Client: The target is a HutD family protein from Micrococcaceae: MLIIPFASLKPQPWRNAGGTTREIAAGGNADTPDWRLSIADLDQAGSFSAFPGLERTFMLIEGEVVELTVDGEVRRLERFRPLRFDGGSAVSCALPTGPCRALNIMVRKDAAGAGILVAELSKKQPLALAEGQFAVLLQGKAEASDGSGTQQLDVFDTVAGAASGPAQEHGVEIAGRGFAALISVFAQAHPED

The starting design is a 63-residue minibinder: PVIIYEVTIEELARIVEEGDEEAARRIVEGLIAEGYTREDAEAFVAALLKQAAIMVRRRRARQ

Computed backbone of the complex, before any changes:
Amino acid sequence: MLIIPFASLKPQPWRNAGGTTREIAAGGNADTPDWRLSIADLDQAGSFSAFPGLERTFMLIEGEVVELTVDGEVRRLERFRPLRFDGGSAVSCALPTGPCRALNIMVRKDAAGAGILVAELSKKQPLALAEGQFAVLLQGKAEASDGSGTQQLDVFDTVAGAASGPAQEHGVEIAGRGFAALISVFAQAHPED
Amino acid sequence: PVIIYEVTIEELARIVEEGDEEAARRIVEGLIAEGYTREDAEAFVAALLKQAAIMVRRRRARQ
Repeated sequence: MLIIPFASLKPQPWRNAGGTTREIAAGGNADTPDWRLSIADLDQAGSFSAFPGLERTFMLIEGEVVELTVDGEVRRLERFRPLRFDGGSAVSCALPTGPCRALNIMVRKDAAGAGILVAELSKKQPLALAEGQFAVLLQGKAEASDGSGTQQLDVFDTVAGAASGPAQEHGVEIAGRGFAALISVFAQAHPED
Repeated sequence: PVIIYEVTIEELARIVEEGDEEAARRIVEGLIAEGYTREDAEAFVAALLKQAAIMVRRRRARQ
């Protein structure tokens, strides 16, 4: 079972000093990954870097409000509402309630797809995670488990799903009280099944 | 408490148990409204329903 503790992530300052980014996971080549999952701290209003050829999904996970201007259109974002936009867009942010934290997934358009959804956790109904899926604890108390053990999660820890072959019959599950971001990555972005 | 606006795990399970294709399509349309392409929205909902199907199977096995 793979758990990626938030405390183990290395913050990378932005060039404009407006925030930091912590990479949680990436797929493909380390120099040119097909997808990247990260948490950013937004400390000051300002521009985002553009990433032509990528598609970006941004979701506020700590703080109250972020205002993103995407190609001149203002979008007001509250916690746990993802917004999908072209990574090549001109994007700036305003922080009307102060510093925020956001979850991001970026995918290379010709190689991958992804989605983020917030789920309310349950102690009675564990949530299964398959290969290509991740859960990030957003709020509350939760455990991750597989056939070999159980581990308590701290807020913003990530659990990676696994291939559920016969040897891993129980799979990876998350259970508890609160909310998690469910991230699915479709690493074989092709038109047929 | 934070309310999940788009879908809950319980609703995904219900969609799987009842075969409610119209509800699944509504989730897809909601994602398109949030900026997803139709292809990505459909793939994401399929992945979510696959998770929910595992959950439903395990609940039934415990009965």

Where does it sit?

Consultant: All structures and outcomes here are computed, not measured. The binder's third helix lies across target strands, with F44 on the target's G115, I116, L117, S184 and F186, and L48 on L117. On either side, binder D40 and R58 form salt bridges with target R84 and E173.

Client: The first variant makes I4V and I9Y in the binder. I4 rests on target V118 and F179, and I9 on L127. What happens?

Consultant: It scores below the start, which remains the working design. No reliable pose emerges, so contacts cannot show which change is responsible.

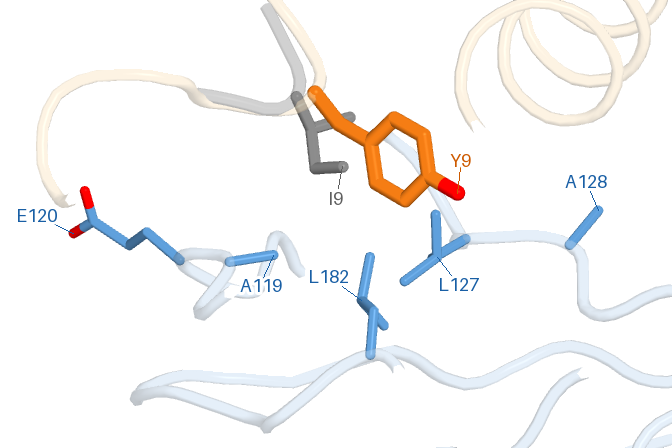
I9Y overlaid on the earlier pose, with the old side chain gray, the new one orange, and target A119, E120, L127, A128 and L182 blue. Only one of the repeated predictions is pictured each time, with dashes for its possible hydrogen bonds; the text goes by what most predictions agree on, which may be fewer bonds.

Client: What about Y5N and E34D? Loop residue Y5 lies against target R81, while E34, in helix 2, grazes R81 through R84.

Consultant: The pair is predicted to bind far better and becomes the working design. N5 hydrogen-bonds to target E120 and touches F179. D34 gains a salt bridge with target R81, contact with P82 and a backbone hydrogen bond with R84. The shorter acid may fit this basic edge better, though neither change is isolated.

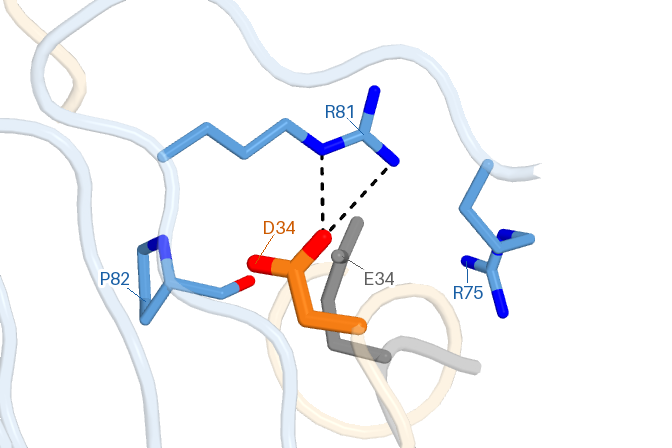
E34D beside target R75, R81 and P82.

Client: And A52W with R58S, in helix 3? A52 brushes target L127; R58 pairs with E173 and hydrogen-bonds to H170's backbone.

Consultant: That is expected to hurt, so it is dropped. The pose shifts and W52 meets target L127, but S58 has no steady partner. Losing the salt bridge plausibly outweighs the added packing.

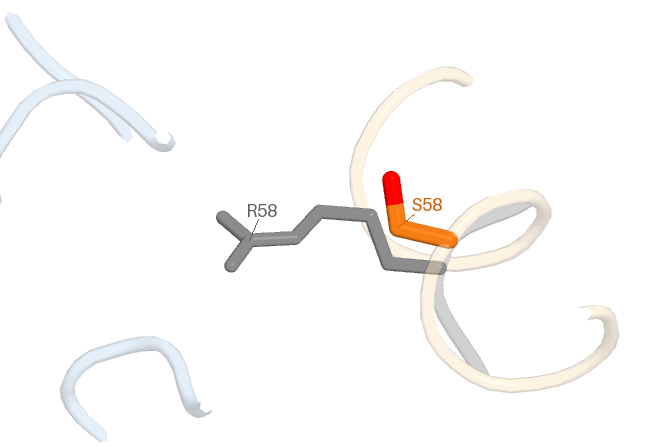
R58S, with the old binder overlaid on the new pose.

Client: How do T8D and A33D fare? Loop residue T8 contacts target E120, and A33 in helix 2 just reaches R75.

Consultant: They score far below the working design, with no dependable pose. An aspartate beside target E120 could be repelled, but that is only an inference.

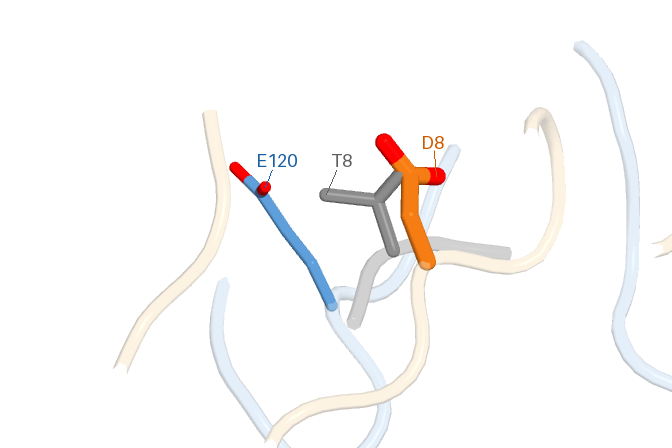
T8D beside target E120.

Client: Suppose I3M and A47M come together. I3 has no steady contact, and A47 in helix 3 skims target Q133 and S184.

Consultant: This variant underperforms badly in silico. M47 reaches target S184 and F186, but binder I9 loses its backbone hydrogen bond with target E120. Extra bulk beneath the helix may disturb contacts elsewhere.

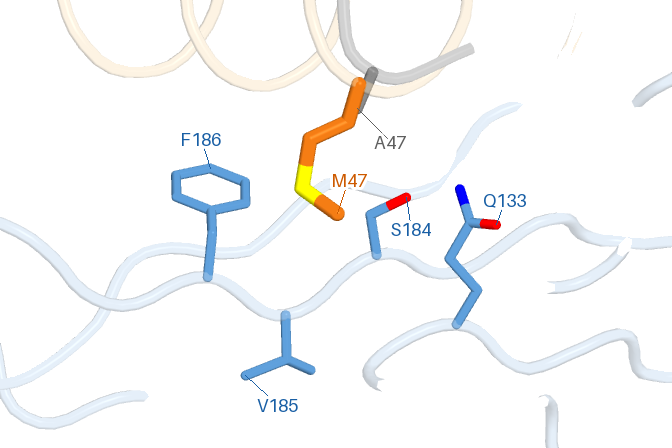
A47M among target Q133, S184, V185 and F186.

Client: What of I4F and I54G? I4 now only brushes target F80, and I54 in helix 3 grazes A128.

Consultant: Predicted binding is far worse, and the pose is uncertain. Such light contacts don't explain that, although glycine may destabilize the helix.

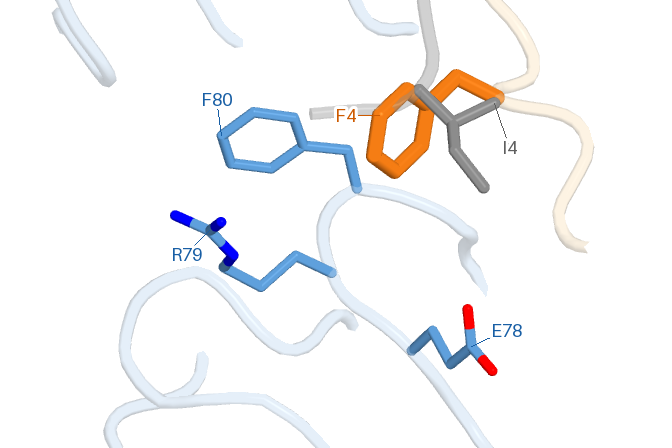
I4F near target E78, R79 and F80.

Client: Then D34W and R58N, replacing the salt-bridge partners of target R81 and E173?

Consultant: Together they are predicted to be harmful. W34 keeps the backbone bond to target R84 and lies on R81 and P82, while N58 hydrogen-bonds to H170's backbone and E173. Both salt bridges disappear, suggesting that neutral contacts are an incomplete substitute.

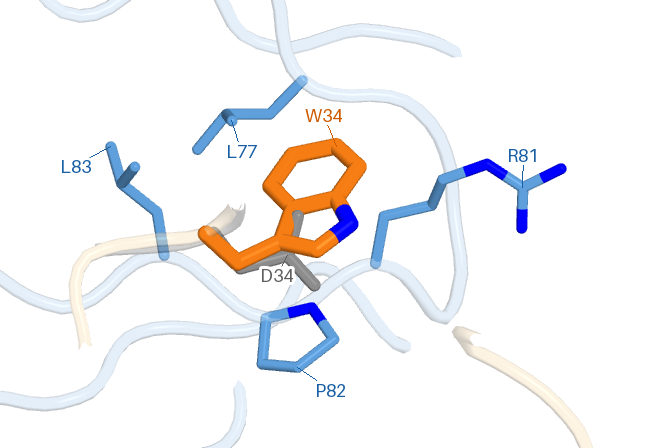
D34W beside target L77, R81, P82 and L83.

Client: E6D and Q51N each shorten a side chain. E6 skims target L117 and V118; Q51 touches Q133 and hydrogen-bonds to A128's backbone. The result?

Consultant: The variant scores far below the working design. D6 still grazes target V118, and N51 hydrogen-bonds to both A128 and Q133. Binder E10 leaves target S122, but the contacts hardly explain so large a drop.

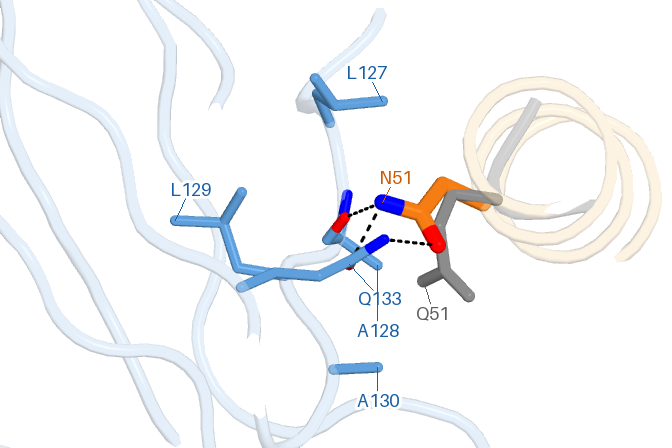
Q51N near target L127, A128, L129, A130 and Q133.

Client: How about Y36W and A43G? Loop residue Y36 lies on target R84 and G115 and hydrogen-bonds to I116's backbone. A43, in helix 3, rests on target F186.

Consultant: This pair outperforms the working design in silico and is carried forward. W36 keeps only target R84, and G43 scarcely meets F186. However, the binder shifts: I9 gains target A119, L48 gains L117, and A47's backbone hydrogen-bonds to Q133. Removing a methyl group may let the helix settle differently, though tryptophan could also contribute.

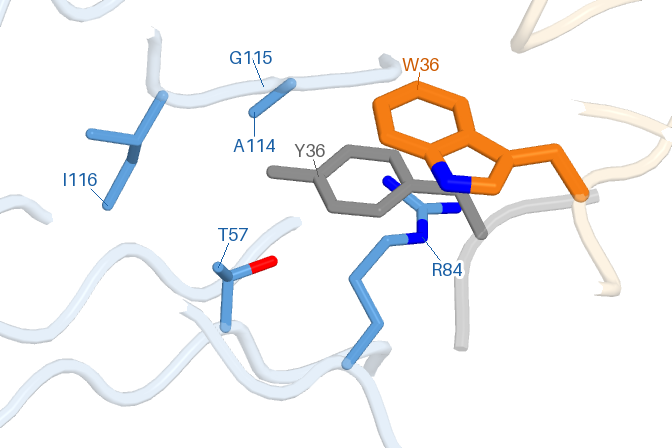
Y36W among target T57, R84, A114, G115 and I116.

Client: And V7E with I9Y? V7 lightly touches target L117, while I9 in helix 1 sits on A119 and L127.

Consultant: They are expected to hurt. The pose moves, E7 finds no steady partner, and Y9 retains only target L127. This nonpolar patch probably suits aliphatic side chains better. Both variants containing I9Y score lower, but neither isolates it.

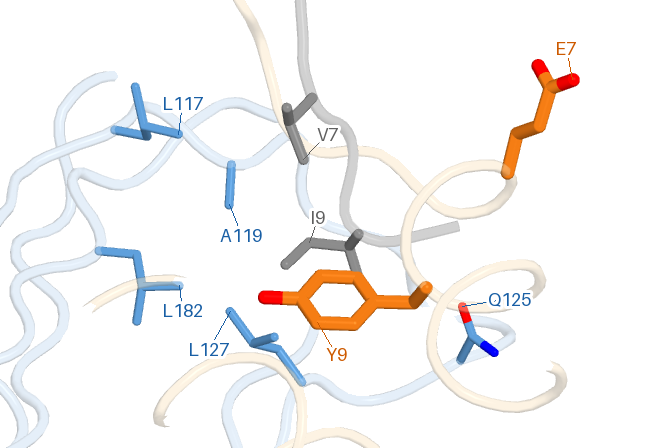
I9Y and V7E near target L117, A119, Q125, L127 and L182.

Client: Neither P1, at the binder's tip, nor K50, in helix 3, has a steady contact. What do P1R and K50W do?

Consultant: They are predicted to be very harmful. R1 stays unengaged, W50 just reaches target A130, and binder A47 loses its bond to target Q133. The size of the penalty is largely unexplained.

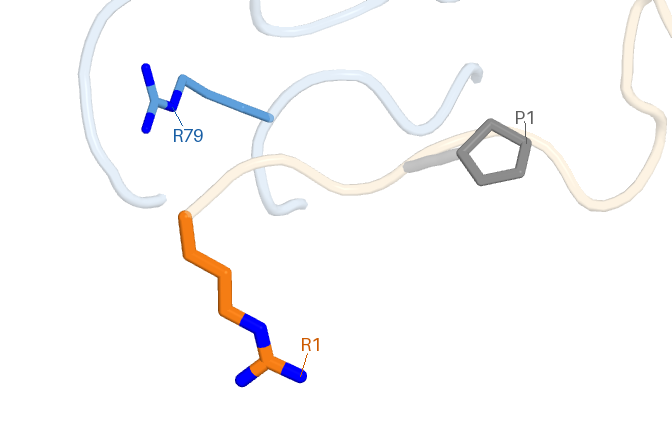
P1R near target R79, with the old binder overlaid on the new pose.

Client: What about Q51L and R58H? Q51 hydrogen-bonds to target A128's backbone and touches Q133; R58 lies against G171 and pairs with E173.

Consultant: That variant is predicted to bind far worse. In a shifted pose, L51 moves to target G115, I116 and S184, and H58 to A128 through A130. The salt bridges to target E173 and R84 both vanish, so the original polar pair may help keep the helix in register.

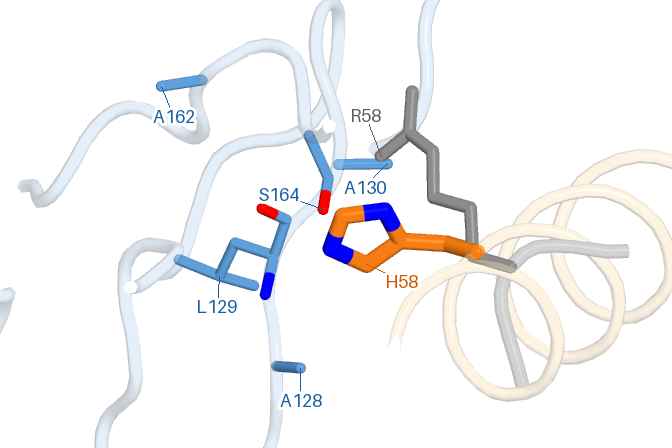
R58H near target A128, L129 and A130, with the old binder overlaid on the new pose.

Client: Next, W36E and R59L? W36 leans on target R84, and R59 in helix 3 grazes Q125.

Consultant: They score far below the working design and yield no trustworthy pose. Glutamate could in principle pair with arginine, but a broad aromatic face may matter more here.

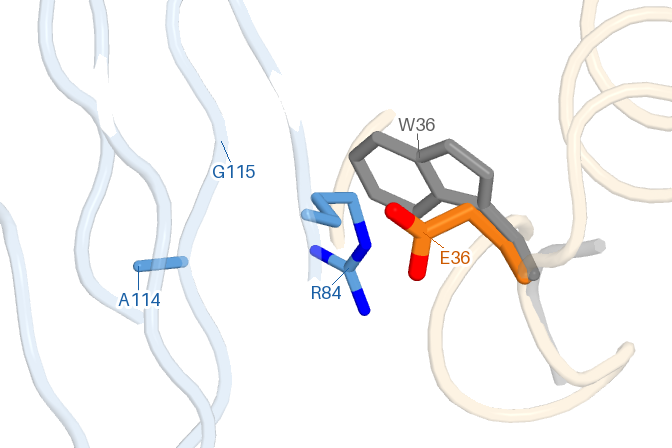
W36E overlaid on the earlier pose, beside target R84, A114 and G115.

Client: And I3D with E39Q? Loop residue I3 has no steady partner, and E39 in helix 3 brushes target Q188.

Consultant: These are expected to help, and both join the working design. D3 remains free, while Q39 lies against target Q188 and hydrogen-bonds to it. Binder R58 gains a bond to target V172's backbone, and Q51 trades its A128 bond for contact with L182. The new amide pairing is a plausible reason, though D3 may contribute.

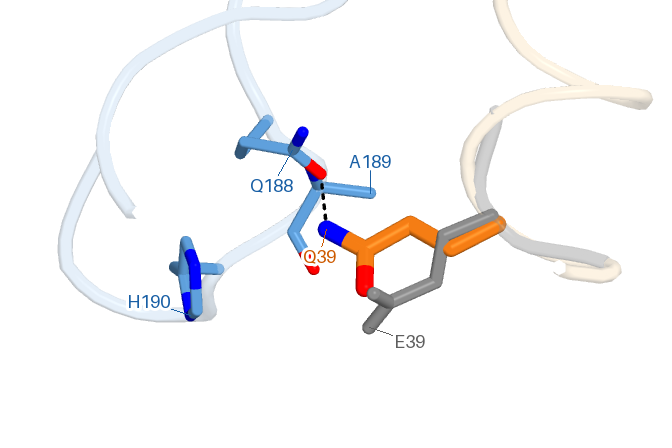
E39Q beside target Q188, A189 and H190.

Client: What if W36E comes with G43V? W36 still rests on target R84, and G43 hardly touches F186.

Consultant: The variant underperforms severely in silico, without a reliable pose. That echoes the other W36E variant, although valine could also crowd target F186.

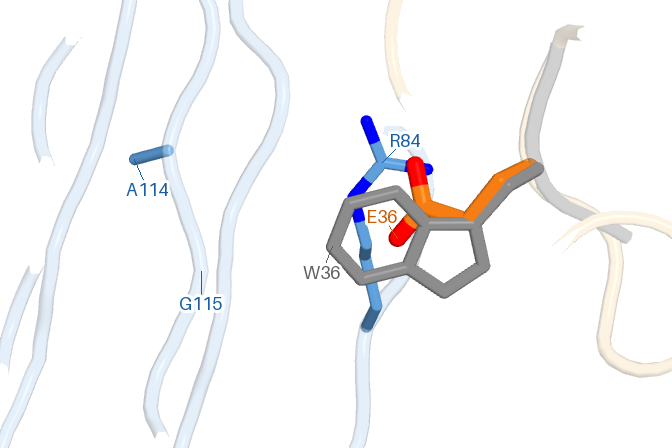
W36E placed on the earlier pose, near target R84, A114 and G115.

Client: How about D40P and L48E in helix 3? D40 pairs with target R84 and hydrogen-bonds to Q188; L48 covers L117.

Consultant: They are expected to hurt greatly, and no pose is dependable. Proline removes the charge and may distort the helix, while glutamate would face a nonpolar side chain.

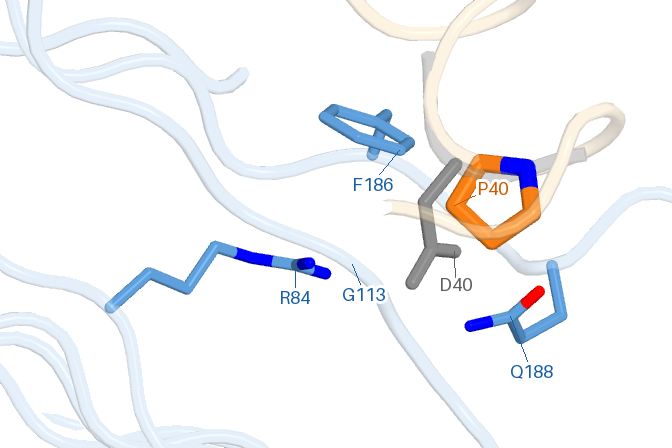
D40P overlaid on the earlier pose, near target R84, G113, F186 and Q188.

Client: And D40T with L48K, at those same contacts with target R84, Q188 and L117?

Consultant: Predicted binding is again far worse, with no settled pose. Proline is therefore not needed for the drop. Both variants remove the acid at 40 and put a charge at 48, and either could be responsible.

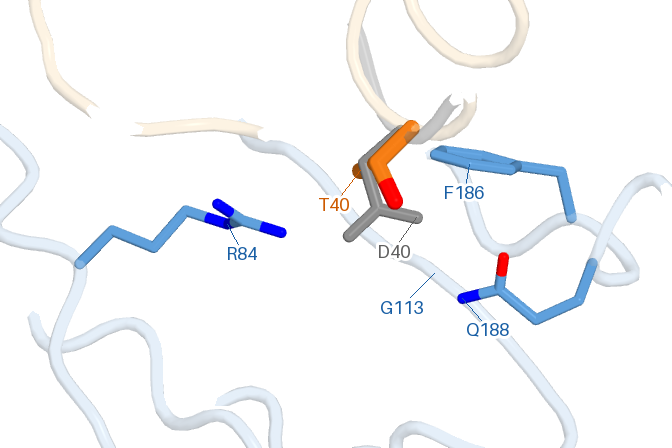
D40T overlaid on the earlier pose, near target R84, G113, F186 and Q188.

Client: What about N5V and G43L? N5 now touches target R81, and G43 skims F186.

Consultant: The pair scores far below the working design. V5 meets target V118 and L43 meets F186, but binder Q39 and A47 lose their hydrogen bonds to target Q188 and Q133. Leucine may wedge the helix away from the surface.

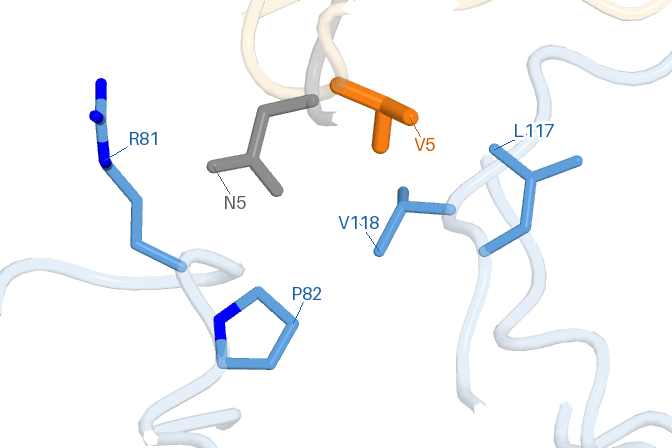
N5V among target R81, P82, L117 and V118.

Client: Which design comes out best overall?

Consultant: The one carrying I3D, Y5N, E34D, Y36W, E39Q and A43G, which is predicted to bind far better than the start: PVDINEVTIEELARIVEEGDEEAARRIVEGLIADGWTRQDAEGFVAALLKQAAIMVRRRRARQ

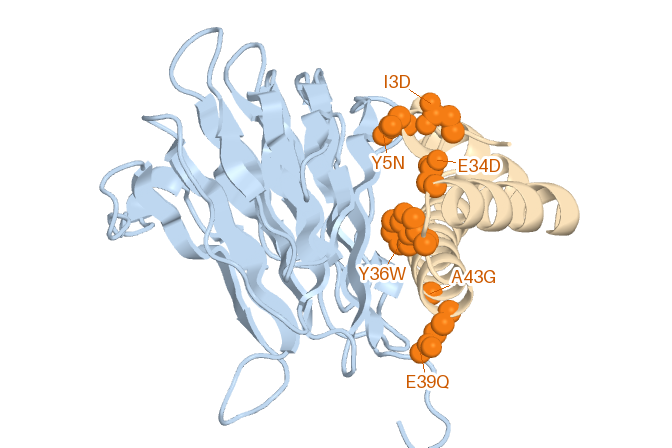
The final complex, with the target pale blue, the binder pale orange and side chains that differ from the start as orange spheres.

Client: So what does this target want from a binder?

Consultant: The predictions favor a nonpolar center: binder F44 on target G115, I116, S184 and F186, with aliphatic I4, V7 and L48 around L117, and I9 and M55 on L127. Around it, they favor matched polar partners: binder D40 for target R84, Q39 for Q188, Q51 beside Q133, and R58 and R62 for E173. They also favor an aromatic residue at binder position 36, a very small one at 43, and N5 together with D34, although D34 is not among the final contacts.

They disfavor charges at binder positions 7 and 48, acids at 8 and 36, bulk at 43 and 47, and giving up the salt bridges at 40 and 58. Because the changes come in pairs, each single-position preference remains an inference.